Substitutions in a minibinder against a Burkholderiales thioredoxin

The target was a thiol reductase thioredoxin from Burkholderiales: MPSLNSDKKSWWMLCLCAEWCNVCRALRPEFESLATDWPHIRFAWVDVEDEEALVGELEIETFPTLLIGDADEVRFLGPVQPRAQVLARLLAGLTSGDGVALDDSLALAALKAVIQSRG

The starting design was an 88-residue minibinder: SFTPRQRRLIVASLREVKRLMAAAPRLSNAEHARQIDALARELRAAFPAEREKFEELQRMLAEGRDPEDVLRQVGALVFQLQAEMKRQ

A model of the two together, with the target as the first chain:
Amino acid sequence: MPSLNSDKKSWWMLCLCAEWCNVCRALRPEFESLATDWPHIRFAWVDVEDEEALVGELEIETFPTLLIGDADEVRFLGPVQPRAQVLARLLAGLTSGDGVALDDSLALAALKAVIQSRG
Amino acid sequence: SFTPRQRRLIVASLREVKRLMAAAPRLSNAEHARQIDALARELRAAFPAEREKFEELQRMLAEGRDPEDVLRQVGALVFQLQAEMKRQ
Repeated sequence: MPSLNSDKKSWWMLCLCAEWCNVCRALRPEFESLATDWPHIRFAWVDVEDEEALVGELEIETFPTLLIGDADEVRFLGPVQPRAQVLARLLAGLTSGDGVALDDSLALAALKAVIQSRG
Repeated sequence: SFTPRQRRLIVASLREVKRLMAAAPRLSNAEHARQIDALARELRAAFPAEREKFEELQRMLAEGRDPEDVLRQVGALVFQLQAEMKRQ
């Protein structure tokens, strides 16, 4: 059986979006479906206007923007093409173990806030 | 901190971003780009700290970049300004 070991934290993949964003609305069902391919990663859709407090002072250049990591480390923050295949390739690359944690305190705070609110 | 005129423009601009996004299917690319440029120009004039960012977005429109892509970026900047306004 898989271990529920507290020594390993689950990764989260957050999609930061706004409801007025046409391509974000189109992406959302594919994002949610993609989660079934990654059962050990938590997927969360975050509308920045509705959940402004969770985003905090994090600067977002465009939508959609992905924020990926766990409560200790940010592994990815950046805009993405709004296609599930791009998200899948990004996750495959990150989970292969070659990434380095990003030193971004605002991104980490946002990730922690979402994890605490939804975890 | 933002002046009252700047605060009113932030509120109006977020409404305009939403209107322009909803109008995209009914506008030609050229008309969509012109209206986004007009919004970016007004914001550039009112927010000196963000001038370079709005100038870059106007250049993207002039170069023929996808108006909806530029509008998403304008929207993200207006959201950032709104968030800052609320923290003041």

The site lay mostly in target loops and comprised Trp20 to Val23, Val48, Glu49, Glu52, and Val55 to Phe63, a surface mixing hydrophobic and acidic side chains. The starting design faced it with helices 1 and 4. All structures and changes in binding described here were computed, and none was measured in the laboratory. Each trial was built on and compared with the baseline, the best design up to that point, which was initially the starting design.

Trial 1 put tyrosine in place of Lys18, a binder helix 1 residue that lay against target Trp20 and formed a salt bridge with target Glu49. According to the prediction, the variant probably bound far less strongly. It could not be placed reliably on the target, perhaps because a neutral ring could not replace the charge pairing with Glu49.

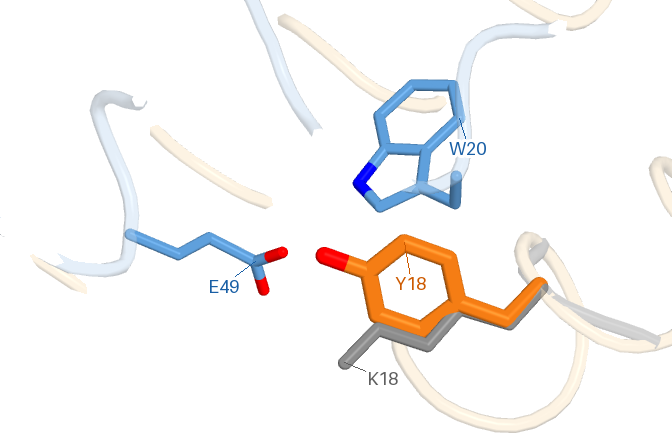
Tyrosine in place of Lys18, overlaid on the baseline pose, with the old side chain gray, the new one orange, and target Trp20 and Glu49 blue. The close-ups each come from a single predicted structure, whose polar contacts are dashed; a bond that most other predictions lack is treated as absent in the text.

Trial 2 put phenylalanine in place of Gln80, which from binder helix 4 touched target Glu59 and hydrogen-bonded to the backbone of target Leu58. The takeaway was that predicted binding deteriorated. Phenylalanine still rested on Glu59 but lacked the hydrogen bond, suggesting that this loop's exposed backbone preferred a polar partner.

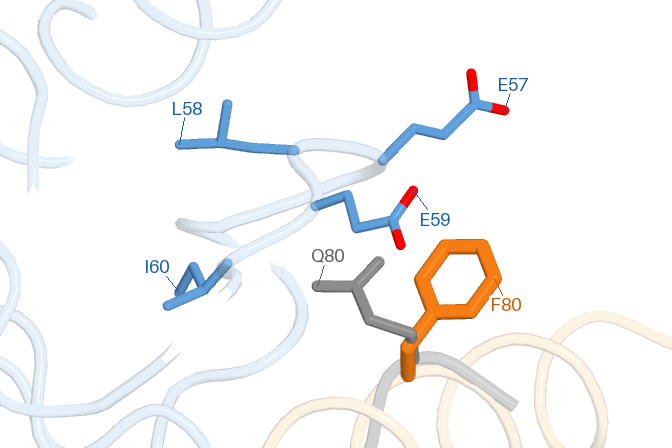
Phenylalanine in place of Gln80, with target Glu57, Leu58, Glu59 and Ile60.

Trial 3 combined leucine in place of Met21 with glutamate in place of Phe79. On helix 1, Met21 had contacted target Trp20 and Asn22, while on helix 4, Phe79 had covered target Val48, Glu49 and Glu52. Following these substitutions, the target was expected to be bound far worse than by the baseline. No dependable pose emerged. A negative charge beside target glutamates was a plausible cause, although the two effects could not be separated.

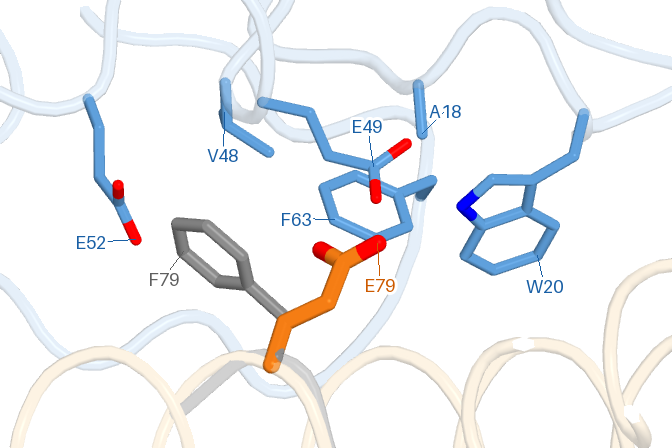
Glutamate in place of Phe79, overlaid on the baseline pose near target Val48, Glu49 and Glu52.

Trial 4 introduced isoleucine in place of Gln80 and tryptophan in place of Arg87, both on helix 4. Gln80 had engaged target Leu58 and Glu59, and Arg87 had lain along target Glu57 in a salt bridge. Our calculations indicated that the pair strongly disfavored complex formation. The binder's position became uncertain. Both substitutions removed polar links to the same acidic loop, and either or both could have been responsible.

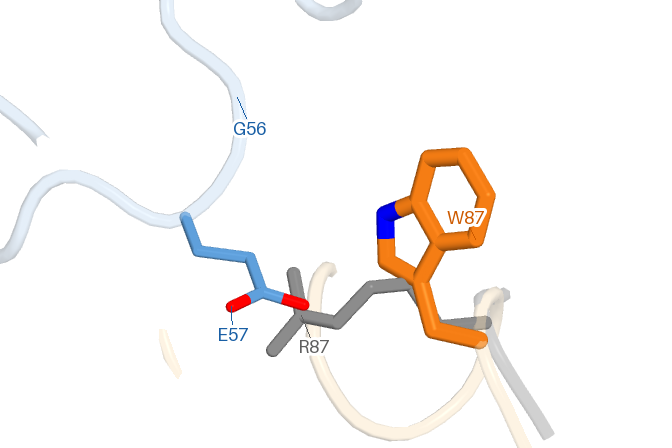
Tryptophan in place of Arg87, overlaid on the baseline pose near target Gly56 and Glu57.

Trial 5 tested glutamate in place of Arg72, a helix 4 residue that touched target Val23 and hydrogen-bonded to the backbone of target Phe63. This binder was a much weaker predicted hit than the baseline and had no well-defined pose. Glutamate is shorter than arginine, cannot donate the same hydrogen bond, and was probably also repelled by the acidic site.

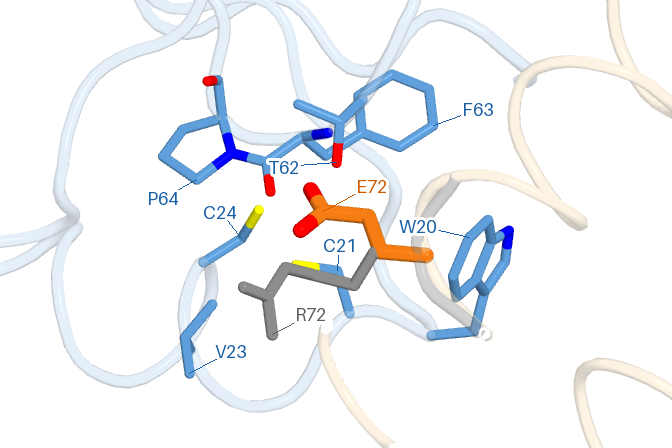
Glutamate in place of Arg72, overlaid on the baseline pose near target Cys21, Val23 and Phe63.

Trial 6 put valine in place of Glu68, a helix 4 residue that only grazed target Asn22. As modelled, the variant probably bound far less strongly. Its placement was unreliable, and so slight an original contact did not explain so large an effect.

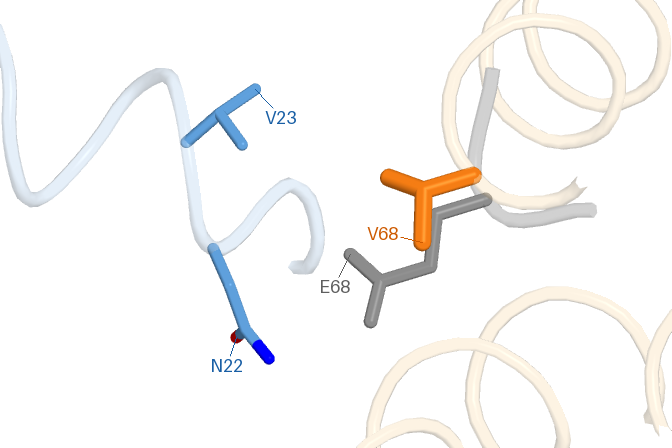
Valine in place of Glu68, with target Asn22 and Val23.

Trial 7 paired isoleucine in place of Lys18 with arginine in place of Lys86. Lys18 had contacted target Trp20 and Glu49, and Lys86, near the end of helix 4, had formed a salt bridge with target Glu52. The upshot was a sharp deterioration in predicted binding. No trustworthy complex was obtained. Only the isoleucine removed a charge, but this trial alone could not assign the loss to it.

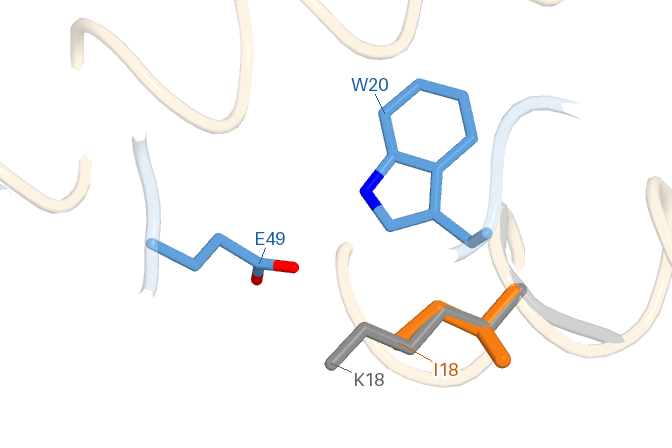
Isoleucine in place of Lys18, overlaid on the baseline pose near target Trp20 and Glu49.

Trial 8 put histidine in place of Phe79, whose ring had rested on target Val48, Glu49 and Glu52. After this substitution, the target was predicted to be bound far worse than by the baseline. Histidine retained only the Val48 contact, although binder Lys86 now also leaned on target Glu52. The smaller, more polar ring probably covered the valine and the glutamates' carbon chains less well.

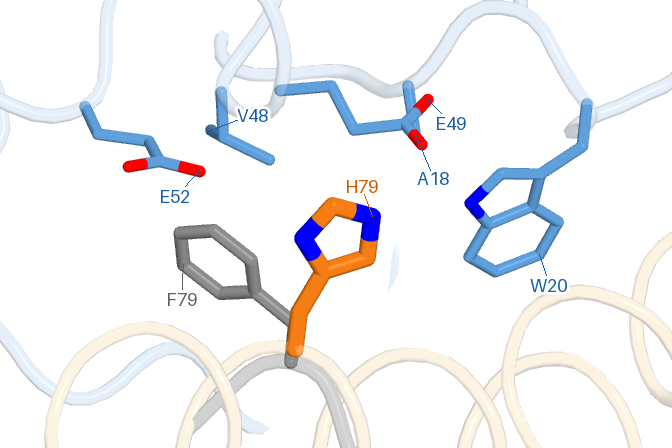
Histidine in place of Phe79, with target Trp20, Val48, Glu49 and Glu52.

Trial 9 examined isoleucine in place of Lys18 alone, again changing the binder's partner for target Trp20 and Glu49. The calculations indicated that this greatly disfavored complex formation, and they gave no reliable pose. Isoleucine was therefore sufficient for a loss like that in trial 7, probably because a short, branched hydrocarbon could not pair with Glu49.

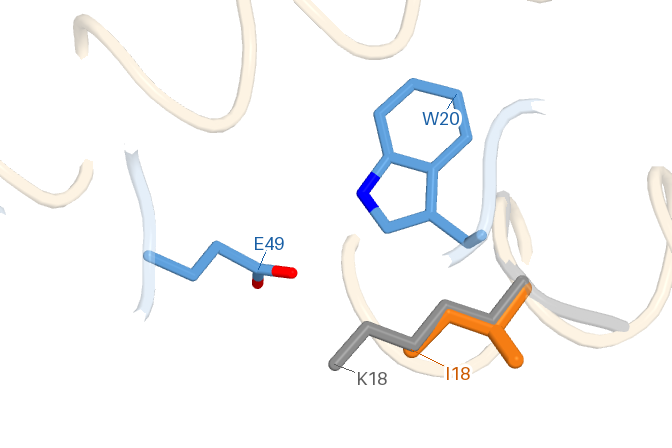
Isoleucine in place of Lys18, superimposed on the baseline pose beside target Trp20 and Glu49.

Trial 10 put arginine in place of Lys18, at the same contact with target Trp20 and Glu49. The resulting binder was predicted to be a hit comparable to the baseline. Arginine preserved both interactions and added a salt bridge to target Glu19, with no evident benefit. Either long, positive side chain appeared to suit the position, and lysine was retained.

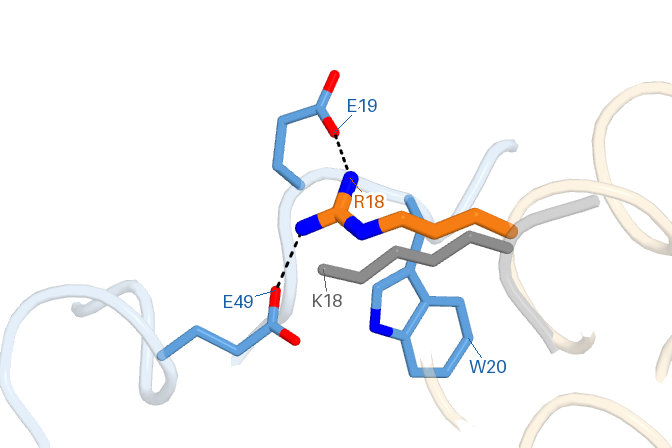
Arginine in place of Lys18, with target Glu19, Trp20 and Glu49.

Trial 11 tested asparagine in place of Lys18, the helix 1 neighbor of target Trp20 and Glu49. By computation, this variant probably bound less strongly. The binder adopted a different pose, in which asparagine made no lasting contact with the target. The side chain presumably lacked the reach and charge to engage Glu49.

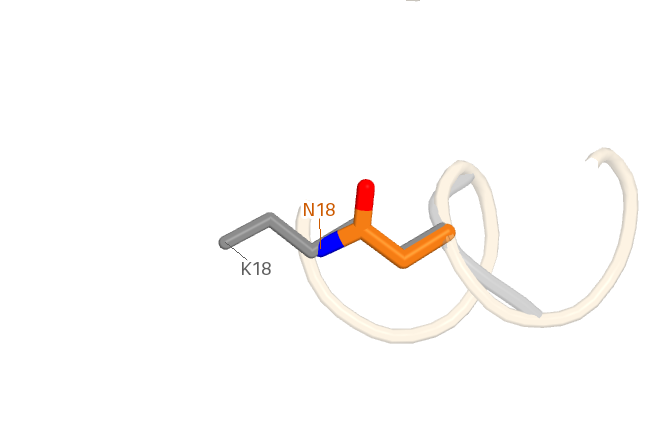
Asparagine in place of Lys18, with the baseline binder overlaid on the variant's pose.

Trial 12 combined serine in place of Thr3 with glutamate in place of Asp69. Thr3, in the binder's N-terminal loop, had no persistent target contact, and Asp69, on helix 4, merely brushed target Thr62. The takeaway for this pair was that predicted binding improved. Neither new residue engaged the target consistently, so the contacts did not explain the gain or show which substitution mattered. Both were carried forward into the new baseline.

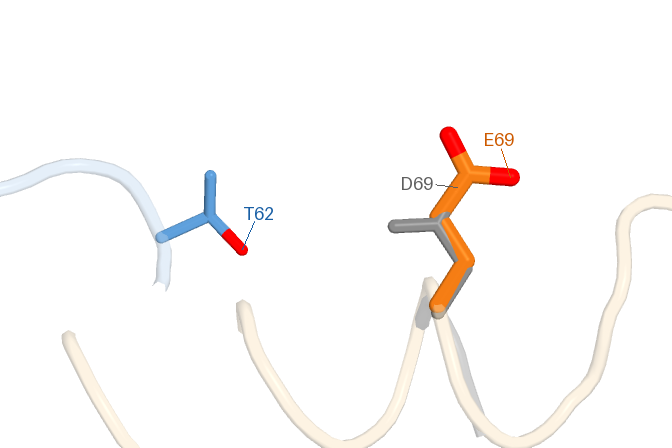
Glutamate in place of Asp69, with target Thr62.

Trial 13 introduced glycine in place of Arg44 and arginine in place of Lys86. Arg44, on helix 2, had no sustained target contact, whereas Lys86 had paired with target Glu52. With these substitutions, the target was expected to be bound about as well as by the baseline. Gly44 likewise stayed out of the interface, and Arg86 kept the salt bridge, which may explain the similar result. Neither was adopted.

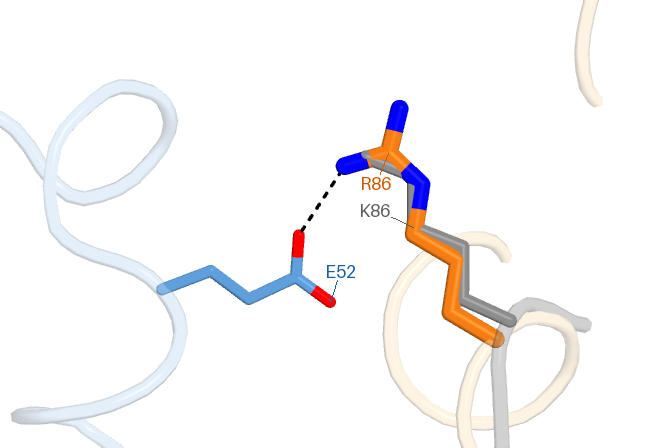
Arginine in place of Lys86, with target Glu52.

Trial 14 put serine in place of Ala76, which sat on helix 4 against target Glu61 and Phe63. Our calculations indicated that the substitution strongly disfavored complex formation. The arrangement of the complex was left unresolved. Serine adds only a hydroxyl, but burying that group against an aromatic ring without a hydrogen-bond partner may have been costly, as may serine's lower tendency to form helices.

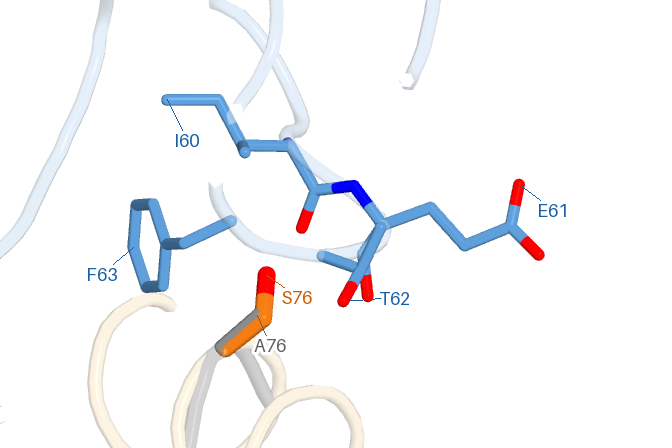
Serine in place of Ala76, overlaid on the baseline pose near target Ile60, Glu61, Thr62 and Phe63.

Trial 15 paired glutamate in place of Phe79 with histidine in place of Gln80. In this baseline, Phe79 contacted target Val48, Glu49 and Glu52, and Gln80 touched target Glu59. The binder with both substitutions was a far weaker predicted hit and could not be positioned with confidence. It shared Glu79 with trial 3, consistent with charge repulsion, though neither trial isolated that substitution.

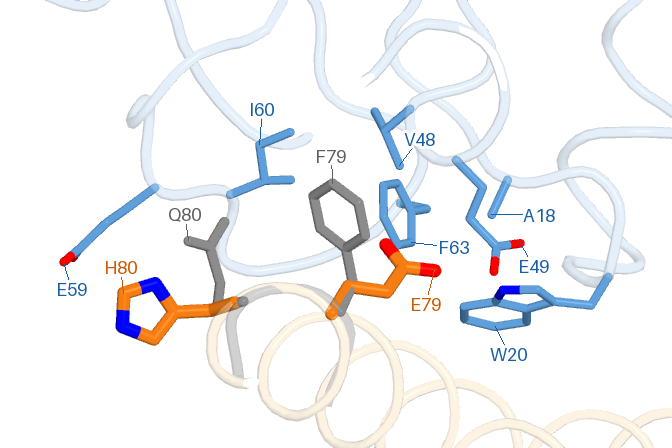
Glutamate in place of Phe79 and histidine in place of Gln80, overlaid on the baseline pose near target Val48, Glu49 and Glu59.

Trial 16 put methionine in place of Leu14, a helix 1 residue in marginal contact with target Trp20 and Glu49. In the prediction, the variant probably bound more strongly. Methionine touched the same residues just as lightly, so the contacts offered no clear reason, although its flexible, unbranched chain may have fitted the edge of the interface better. Met14 joined Ser3 and Glu69 in the baseline.

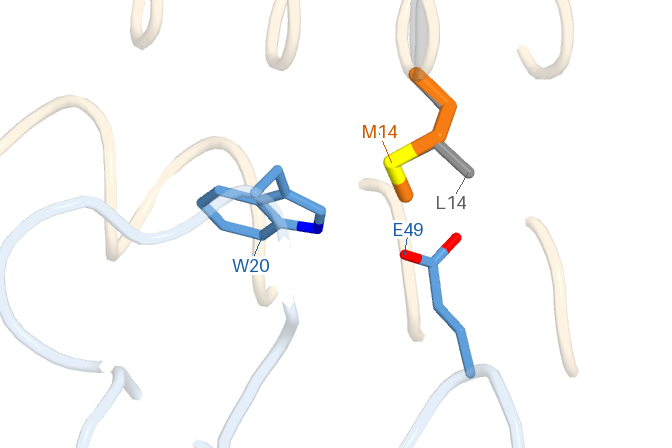
Methionine in place of Leu14, with target Trp20 and Glu49.

Trial 17 tested aspartate in place of Phe79, the helix 4 ring lying over target Val48, Glu49 and Glu52. The upshot was that computed binding deteriorated greatly, and no credible pose was found. Aspartate probably both uncovered the valine and repelled the glutamates. Together with the histidine result, this pointed to a need for a large nonpolar side chain here.

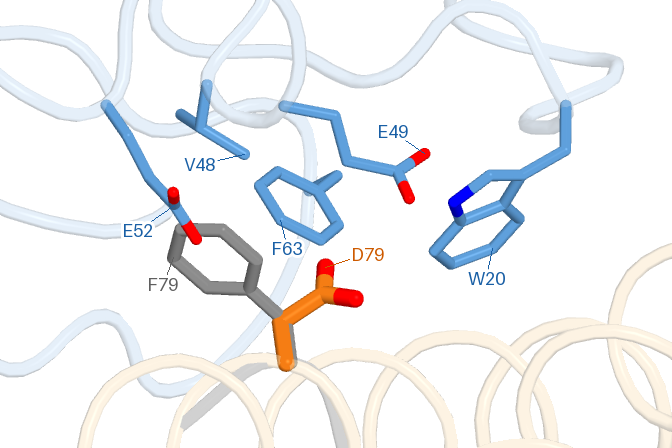
Aspartate in place of Phe79, overlaid on the baseline pose near target Val48, Glu49 and Glu52.

Trial 18 put histidine in place of Lys86, the binder's salt-bridge partner for target Glu52. Following this substitution, the target was predicted to be bound better than by the baseline. Histidine both hydrogen-bonded to Glu52 and lay against it, and binder Met14 settled onto target Glu49. A compact ring offering a polar bond and close contact together may have suited this glutamate better than a long, mobile chain. His86 was added to the baseline.

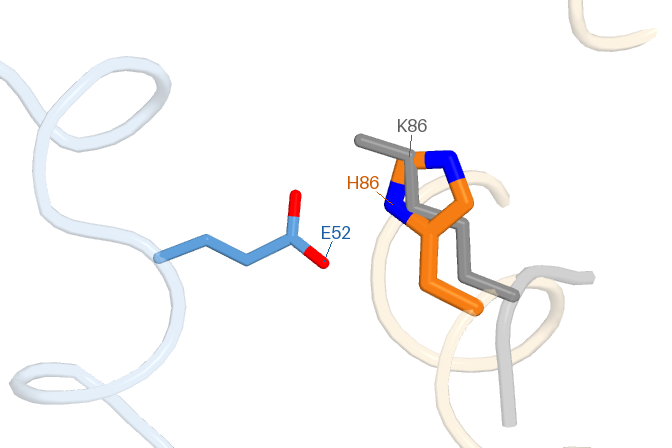
Histidine in place of Lys86, with target Glu52.

Trial 19 put tryptophan in place of Arg72, which in this baseline touched target Cys21 and Val23 and hydrogen-bonded to the backbone of target Phe63. The calculations indicated that this heavily disfavored complex formation. The binder shifted to another pose, where tryptophan contacted target Phe76, Val80, Val86, Arg89 and Leu90 and hydrogen-bonded to target Gln81. These residues lay outside the original site, suggesting that the bulky ring could not fill arginine's role and that the new contacts did not compensate.

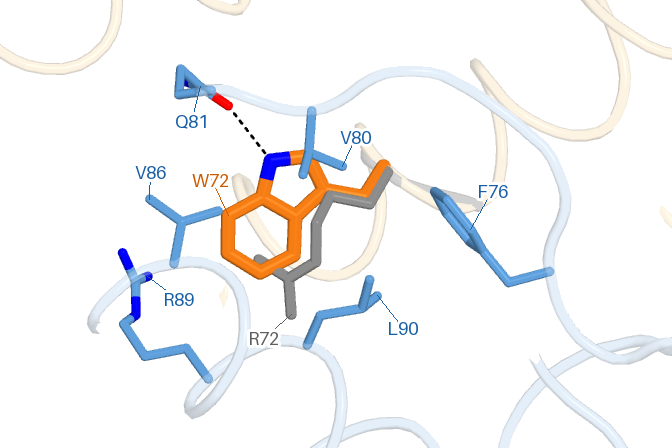
Tryptophan in place of Arg72, with the baseline binder overlaid on the variant's pose near target Phe76, Val80, Gln81, Val86, Arg89 and Leu90.

The best design overall was that of trial 18: SFSPRQRRLIVASMREVKRLMAAAPRLSNAEHARQIDALARELRAAFPAEREKFEELQRMLAEGRDPEEVLRQVGALVFQLQAEMHRQ

It carried serine in place of Thr3, methionine in place of Leu14, glutamate in place of Asp69 and histidine in place of Lys86. Its interface was modelled with confidence, and it ranked far above the starting design in predicted binding.

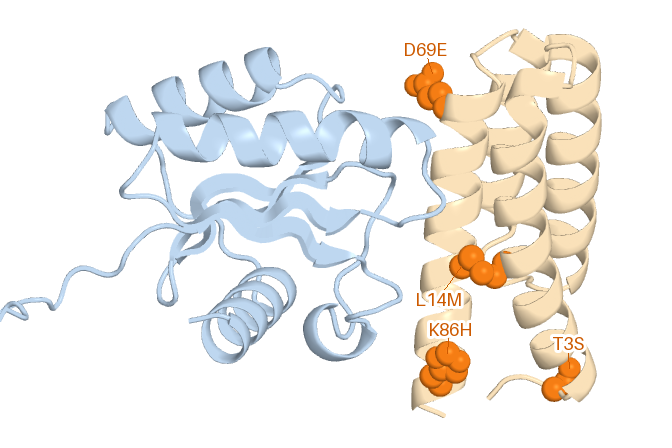
The whole final complex, with the target pale blue, the binder pale orange, and side chains that differ from the start as orange spheres.

Taken together, the predictions favored a binder that covered the target's hydrophobic residues and met the surrounding glutamates with positive or hydrogen-bonding side chains. On binder helix 1, position 18 called for lysine or arginine to span target Trp20 and Glu49, and methionine was preferred to leucine at position 14. Binder Val17 and Met21 also lay against target Trp20, though neither was varied alone.

On binder helix 4, the predictions favored arginine at 72 to reach the backbone of target Phe63, a small nonpolar alanine at 76, and phenylalanine at 79 over target Val48. They also favored histidine at 86 against target Glu52 and polar glutamine at 80, whose backbone partner in the best design was target Ile60. Binder Lys53 and Arg87 formed salt bridges with target Glu59 and Glu57, respectively, and binder Glu68 and Gln82 hydrogen-bonded to target Asn22 and Glu49, although of these only Glu68 was tested alone. Binder Ser3 and Glu69 were favored as a pair for reasons that remained unclear. The predictions argued against uncharged residues at binder position 18, valine at 68, glutamate or tryptophan at 72, serine at 76, polar or acidic residues at 79, and phenylalanine at 80.